Biochemist: The target is ribosomal protein S3AE from Alcaligenaceae, possibly a single domain of it: MPSLRTACPPGSCICEREQLLSSPDSDMRVLWLSREEEKRLIQRLECVASLADLRHVQALIHKQLGVVVEVAAGPNEVRTVMGLRIEVLEKPGLCRKVRSSIPAAIRRGLSANEHIVYELLDEDGLFG

The starting antibody Fv is: VH: EVQLVQSGAEVKKPGSSVKVSCKASGGTFSDYAYSWVRQAPGQGLEWMGAILNFLDTANYAQKFQGRVTITADESTSTAYMELSSLRSEDTAVYYCARALNIPGYFDYWGQGTLVTVSS VL: NFMLTQPHSVSESPGKTVTISCTRSSGSIGRGYVQWYQQRPGSAPTTVIYENSKRPSGVPDRFSGSIDSSSNSASLTISGLKTEDEADYYCQSFDFSNRAPIFGGGTKLTVL

In silico complex, binder last:
Amino acid sequence: MPSLRTACPPGSCICEREQLLSSPDSDMRVLWLSREEEKRLIQRLECVASLADLRHVQALIHKQLGVVVEVAAGPNEVRTVMGLRIEVLEKPGLCRKVRSSIPAAIRRGLSANEHIVYELLDEDGLFG
Amino acid sequence: EVQLVQSGAEVKKPGSSVKVSCKASGGTFSDYAYSWVRQAPGQGLEWMGAILNFLDTANYAQKFQGRVTITADESTSTAYMELSSLRSEDTAVYYCARALNIPGYFDYWGQGTLVTVSS
Amino acid sequence: NFMLTQPHSVSESPGKTVTISCTRSSGSIGRGYVQWYQQRPGSAPTTVIYENSKRPSGVPDRFSGSIDSSSNSASLTISGLKTEDEADYYCQSFDFSNRAPIFGGGTKLTVL
């Protein structure tokens, strides 16, 4: 089974995949997030069970793919999932669809587990 | 400290299957990939496949596709390799090895499991 | 796919220095990081070099690794040879297209 992530269709995103493949010093791990692995990651994020579980998944995404996912209280005073800042940092080879789908999955998982949202908002009493 | 402890030696008949276990201790099992590497008597190392526990994704060497199944059980911190339709040329020592990701280096190896296939 | 070619055997006297080569058949040696494993008779392999030149904790600094883009090869160098260094040595790199490690054929080091 091919295990590398395929190129985005022309015009759908600028992910720098070919530059990544041609550069000897680049972090190639992001390309190992195949379509099947992305589906499983999305499902895993939708089912996070606790704040500790969320932080653990964030750490695994960073260790295994080199991808940074940030989840923290946002700058406004909204006390729901809409008050959270959920971002995936830019990285060569990381397509725009993945940068959108990961935050969306986290918001869905947190909406099903509001106690985690309250813990996140309260955790940042001093800006995190 | 990290340890990978494998199940004991097995003697098998041609046409049967073998399932070798690899119990990990001293780390967070779900953080790692577990590879299986075999070595026939007097021969070199041959990678068979791996499982990435975080996403429950297995990748197999072409030579073994269809005969090997690699799985993991997080509740017991144990990886498994099952090889079916055994032949005499499958006689080898089977090692498990741990890596942070499938394309990583192997930082720890199990002690090896001898599987002998004979009539 | 690519192959990693090692000499079948090398030998050297105690106290001397030996170098074991590992040549990549296609694509750049700089692509895929090179590891070196030591395997003593009857034992599991252990890592002596990872990521081209790094030593795991507990591996003495007389073990060193390097890559050379002009010859498209990696080298394991062992200085101050000891009789306990007698072992098989395997290089390993990574095939990104197949997400698979590739091992060299192994080199038997004899310490005479």

Structural biologist: All structures and effects here come from computation, not from experiment.

Biochemist: Numbering sequentially along each chain, the first round makes heavy p.Asp56Tyr and p.Leu100Gln. Are they likely to harm binding?

Structural biologist: No, they are predicted to be about neutral. Heavy residue 56 hydrogen-bonds to target Arg40 through its backbone, which tyrosine can do as readily as aspartate. Heavy Leu100 only grazes target Lys63 and Gln64, while glutamine makes a backbone hydrogen bond to Lys63. With no net gain, the starting sequence remains the working design.

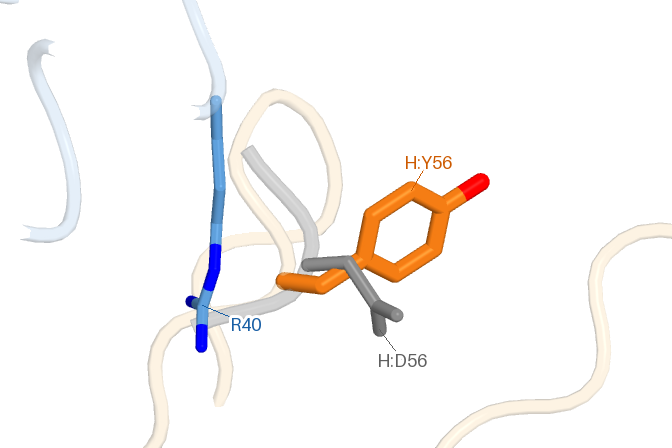
Heavy p.Asp56Tyr beside target Arg40, with the old side chain gray, the new one orange and the target blue. Only one of the repeated predictions is pictured each time, with dashes for its possible hydrogen bonds; the description keeps to bonds found in a majority of the models.

Biochemist: What does heavy p.Thr57Ile do to binding?

Structural biologist: It strengthens predicted binding. In CDR-H2, threonine rests against target Glu37 and hydrogen-bonds to Arg40. Isoleucine gives up that bond and packs against both. Charged side chains have hydrocarbon stems, which may explain why a larger nonpolar neighbour suits them. Heavy Ile57 joins the working design.

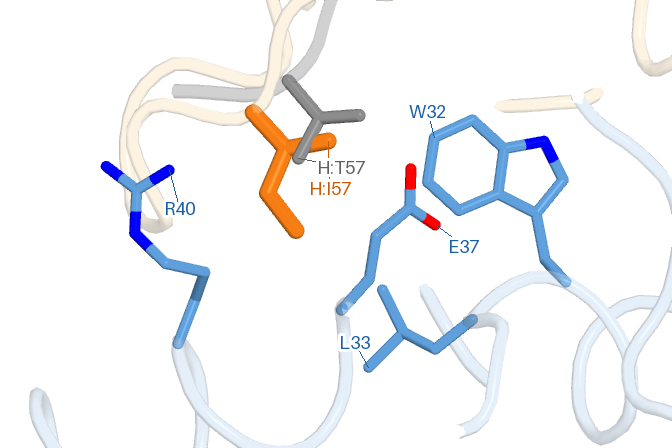
Heavy p.Thr57Ile with target Trp32, Leu33, Glu37 and Arg40.

Biochemist: Is binding worse or better with heavy p.Leu100Glu and p.Ile102Pro, plus light p.Arg31Lys?

Structural biologist: Better, by the prediction. In CDR-H3, heavy Glu100 stays against target Lys63 and heavy Pro102 against target Trp32. Both positions lose backbone hydrogen bonds to target Gln64, though the proline ring now leans on it. Light Lys31 keeps arginine's contacts, including hydrogen bonds to target Ser26 and the backbone of Leu21 and Ser23, and adds one to the backbone of Leu20. Its compact charged tip may suit the carbonyls at this helix end. No edit can be credited alone, and all three carry forward.

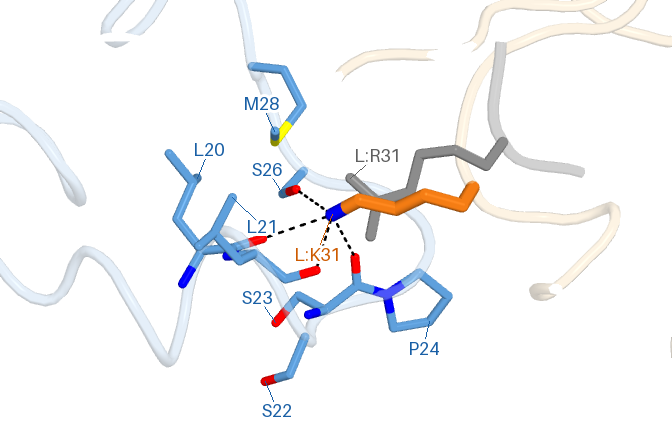
Light p.Arg31Lys with target Leu20, Leu21, Ser23, Pro24, Ser26 and Met28.

Biochemist: Are heavy p.Leu55Asp, p.Asp56Lys and p.Ile57Leu likely to be harmful?

Structural biologist: Yes, they are predicted to be very harmful. In the working design, heavy Leu55 nestles among target Leu33, Arg40, Leu41 and Arg44, with heavy Ile57 alongside. The variant cannot be placed reliably on the target, so its contacts are unknown. Putting aspartate in a partly greasy site is a plausible cost despite the nearby arginines, but the other edits could contribute. None is kept.

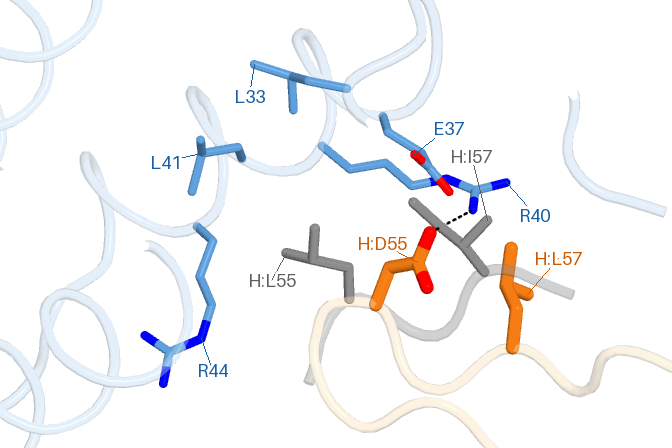
Heavy p.Leu55Asp and p.Ile57Leu with target Leu33, Glu37, Arg40, Leu41 and Arg44.

Biochemist: What do heavy p.Asp31Gln, p.Leu55Ser and p.Pro102Ile do to binding?

Structural biologist: They greatly weaken modelled binding. Heavy Gln31 touches target His56 and Leu60 but lacks aspartate's hydrogen bonds, although heavy Ser30 picks one up to target His56. Heavy Ser55 merely brushes target Glu37 and Arg40, probably being too small and polar to replace leucine. Heavy Ile102 keeps target Trp32 but loses Gln64, and heavy Leu52 and Phe54 shed packing too. With losses so widespread, no single edit takes the blame, and the working design stands.

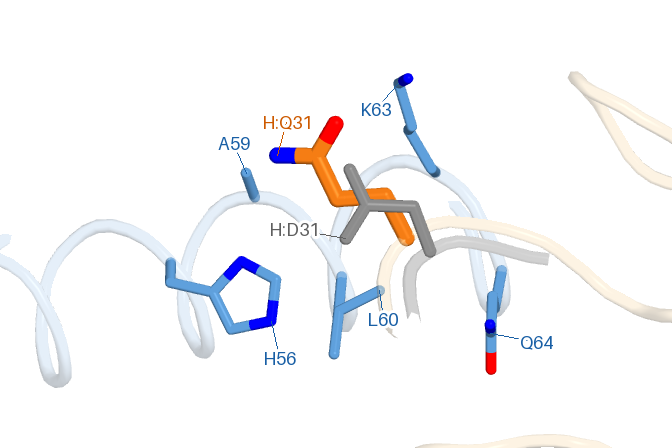
Heavy p.Asp31Gln with target His56, Leu60, Lys63 and Gln64.

Biochemist: Is binding worse or better when heavy p.Asp31Gln comes with heavy p.Ser30Trp?

Structural biologist: Far worse, in the prediction. In CDR-H1, heavy Ser30 skims target His56, Leu60 and Gln64, while heavy Asp31 hydrogen-bonds to target His56 and, through its backbone, to Lys63 and Gln64. No trustworthy arrangement emerges for the variant. Tryptophan may crowd this helix face, or glutamine may substitute poorly for aspartate. Both edits are dropped.

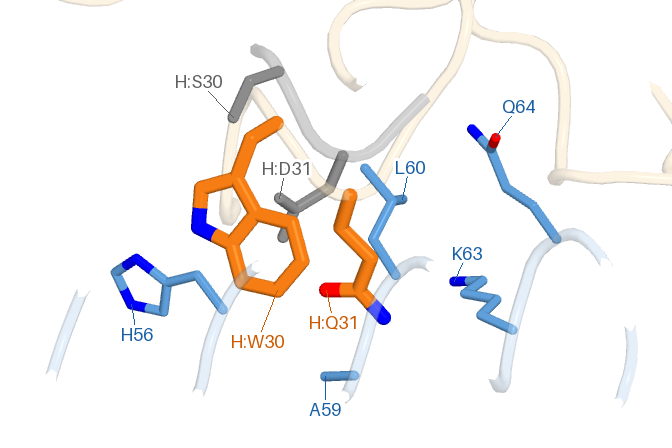
Heavy p.Ser30Trp and p.Asp31Gln with target His56, Leu60, Lys63 and Gln64.

Biochemist: Is heavy p.Asp56Gly with light p.Phe96Tyr and p.Arg99Ser likely to hurt binding?

Structural biologist: Yes, a large loss is expected. In CDR-L3, light Phe96 lies against target Met28 and Trp32. Light Arg99 covers target Pro2, Ser3, Leu4 and Trp32, hydrogen-bonds to the Trp32 backbone and forms a salt bridge with Glu37. Serine has neither that reach nor that charge, making it a suspect, but the variant's placement is too uncertain to show what changes. The working design is unchanged.

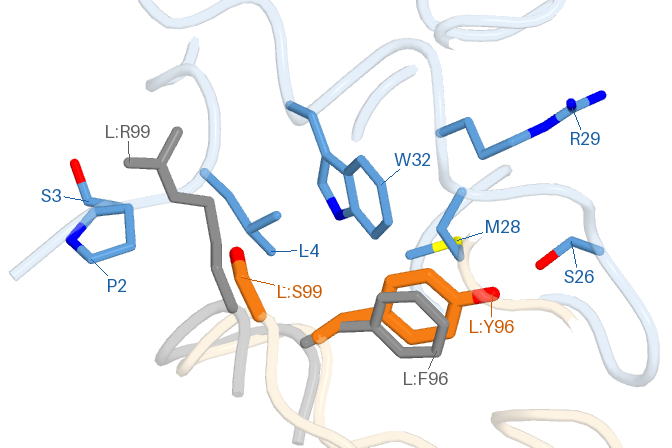
Light p.Phe96Tyr and p.Arg99Ser with target Pro2, Ser3, Leu4, Met28 and Trp32.

Biochemist: What does heavy p.Ala33Trp do on its own?

Structural biologist: It weakens predicted binding. The alanine has no lasting contact with the target, and tryptophan gains a hydrogen bond to target Gln64. However, heavy Phe54 trades target Ile61 and Gln64 for Val57, and heavy Leu55 loses target Leu33. The bulky ring seems to disturb its neighbours' packing by more than the new bond repays, so alanine stays.

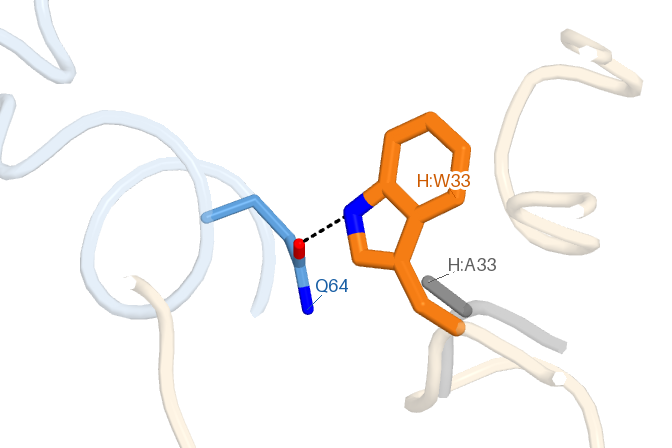
Heavy p.Ala33Trp with target Gln64.

Biochemist: Is binding worse or better with heavy p.Phe54Ser and light p.Phe96Met?

Structural biologist: Much worse, as computed. This round removes aromatic rings from separate patches: heavy Phe54 on target Leu60, Ile61 and Gln64, and light Phe96 on target Met28 and Trp32. Lost hydrophobic packing is a reasonable inference, but there is no dependable structure for the variant, and the two effects cannot be separated. Both phenylalanines remain.

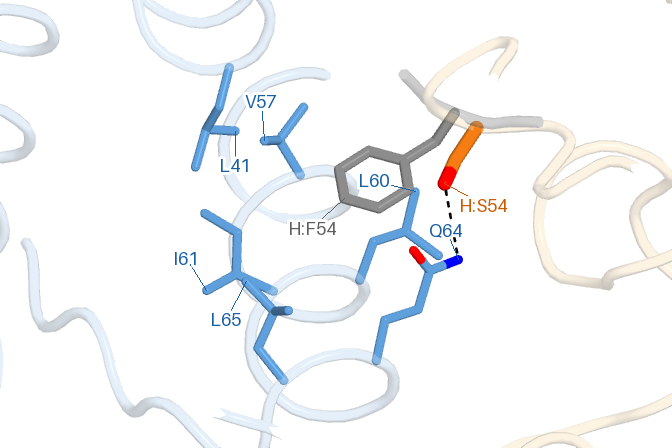
Heavy p.Phe54Ser with target Leu41, Val57, Leu60, Ile61, Gln64 and Leu65.

Biochemist: Are light p.Asn98Asp and p.Arg99Ile likely to be harmful?

Structural biologist: Yes, predicted binding falls sharply. Light residue 98 makes no consistent contact in either form. Light Ile99 sits against target Met28, Arg29 and Trp32, without arginine's salt bridge to Glu37 or hydrogen bond to the Trp32 backbone. The antibody also shifts, and heavy Leu55 stops packing against target Leu33 and Arg40. Arginine's polar contacts may help hold the orientation, though the added negative charge next door could also matter. Neither edit is retained.

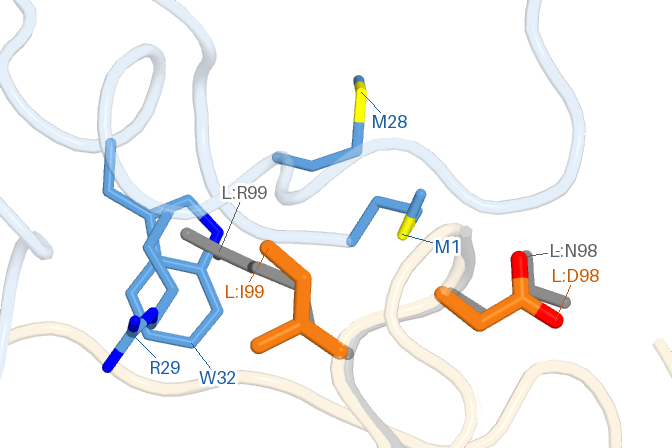
Light p.Asn98Asp and p.Arg99Ile with target Met28, Arg29 and Trp32, the old binder superimposed on the new pose.

Biochemist: What do heavy p.Pro103Val and light p.Gly30Arg do to binding?

Structural biologist: They strengthen it in the model. Heavy Val103 contacts target Arg29 and Trp32, just as proline does. In CDR-L1, light Gly30 hardly reaches target Pro24, whereas arginine lies against it and forms a salt bridge with Asp25. That charge pair is an appealing explanation, but a contribution from valine cannot be excluded. Both enter the working design.

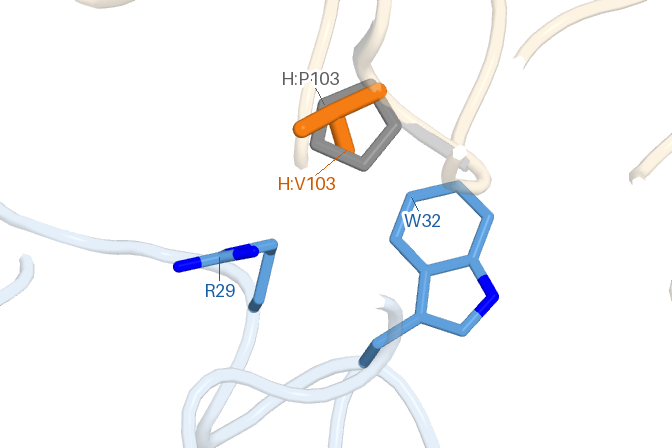
Heavy p.Pro103Val with target Arg29 and Trp32.

Biochemist: Is binding worse or better with heavy p.Leu52Thr?

Structural biologist: It is predicted to be far worse. Heavy Leu52 presses against target Gln64, which the shorter, more polar threonine scarcely reaches, while heavy Phe54 gains contact with target Val57. Leucine's length and nonpolar shape appear to matter, although these modest changes do not fully explain so large a drop. Leucine stays.

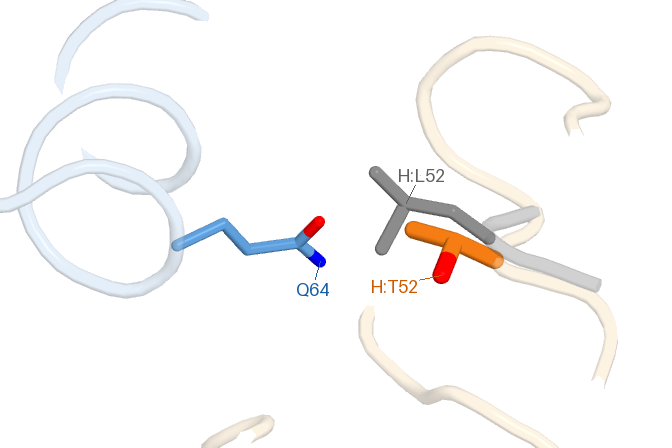
Heavy p.Leu52Thr with target Gln64.

Biochemist: Is heavy p.Val103Trp likely to harm binding?

Structural biologist: No, it is expected to be roughly neutral. Tryptophan keeps valine's contacts with target Arg29 and Trp32, extends to Leu4 and Met28, and hydrogen-bonds to the Met28 backbone. There seems to be room for a large ring, but the contacts do not explain why it brings no gain. The working design keeps valine.

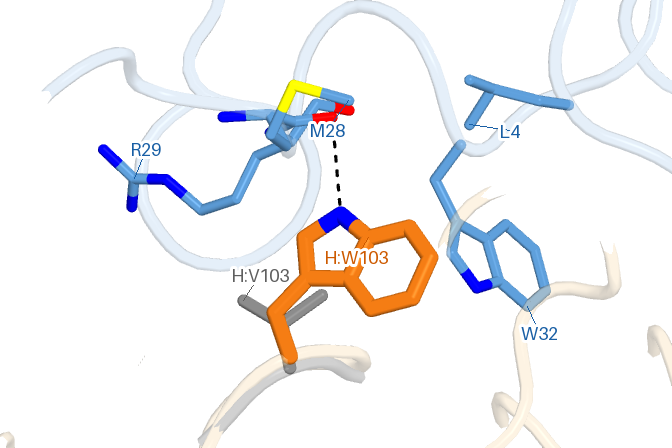
Heavy p.Val103Trp with target Leu4, Met28, Arg29 and Trp32.

Biochemist: What do heavy p.Leu55Asp, p.Ile57Trp and p.Pro102Met do to binding?

Structural biologist: They severely weaken predicted binding. Heavy Asp55 and Trp57 hold no stable contacts, giving up the packing around target Leu33, Glu37, Arg40, Leu41 and Arg44. Heavy Met102 keeps target Trp32 but loses Gln64, and heavy Asp31 leaves target His56 and Leu60. New light-chain contacts near target Ser26 do not compensate. Charge and bulk in CDR-H2 may dislodge that side of the interface, though the edits are not isolated. All are discarded.

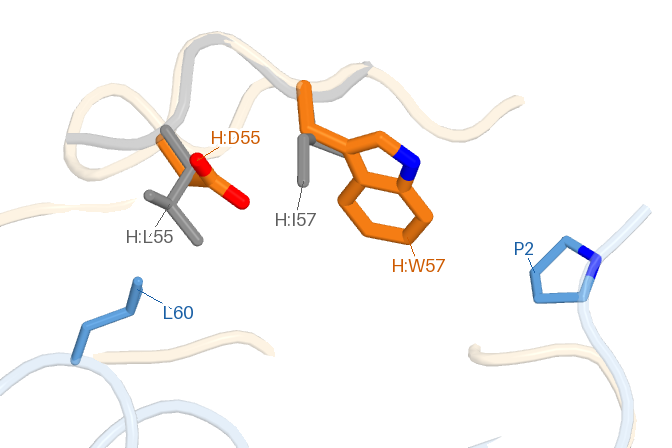
Heavy p.Leu55Asp and p.Ile57Trp with target Pro2 and Leu60, the old binder superimposed on the new pose.

Biochemist: Which design comes out best overall?

Structural biologist: The one with heavy p.Thr57Ile, p.Leu100Glu, p.Ile102Pro and p.Pro103Val, and light p.Gly30Arg and p.Arg31Lys. It is predicted to bind far better than the start, with a confidently modelled interface: VH: EVQLVQSGAEVKKPGSSVKVSCKASGGTFSDYAYSWVRQAPGQGLEWMGAILNFLDIANYAQKFQGRVTITADESTSTAYMELSSLRSEDTAVYYCARAENPVGYFDYWGQGTLVTVSS VL: NFMLTQPHSVSESPGKTVTISCTRSSGSIRKGYVQWYQQRPGSAPTTVIYENSKRPSGVPDRFSGSIDSSSNSASLTISGLKTEDEADYYCQSFDFSNRAPIFGGGTKLTVL

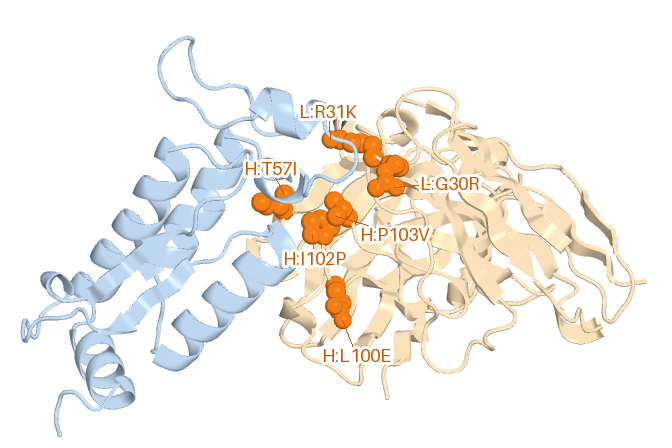
The whole final complex, with the target pale blue, the binder pale orange and side chains that differ from the start as orange spheres.

Biochemist: So what does this target want from a binder?

Structural biologist: The predictions favor a nonpolar CDR-H2 against its helices: heavy Leu52 on target Gln64, heavy Phe54 on target Leu60 and Ile61, heavy Leu55 by target Leu33 and Leu41, and heavy Ile57 on target Glu37 and Arg40. Of these, only heavy Leu52 and Ile57 are supported by single edits. Heavy Pro102 and Val103, with light Phe96, cover the patch around target Met28 and Trp32, where tryptophan at heavy 103 is tolerated without benefit.

Around that core, they favor well-placed charges: heavy Asp31 at target His56, light Arg30 at target Asp25, light Lys31 at the backbone around target Leu21, and light Arg99 at target Glu37. They disfavor tryptophan at heavy 33, threonine at heavy 52, and combinations that make heavy 55 small and polar, remove the aromatic rings, or replace heavy Asp31 or light Arg99.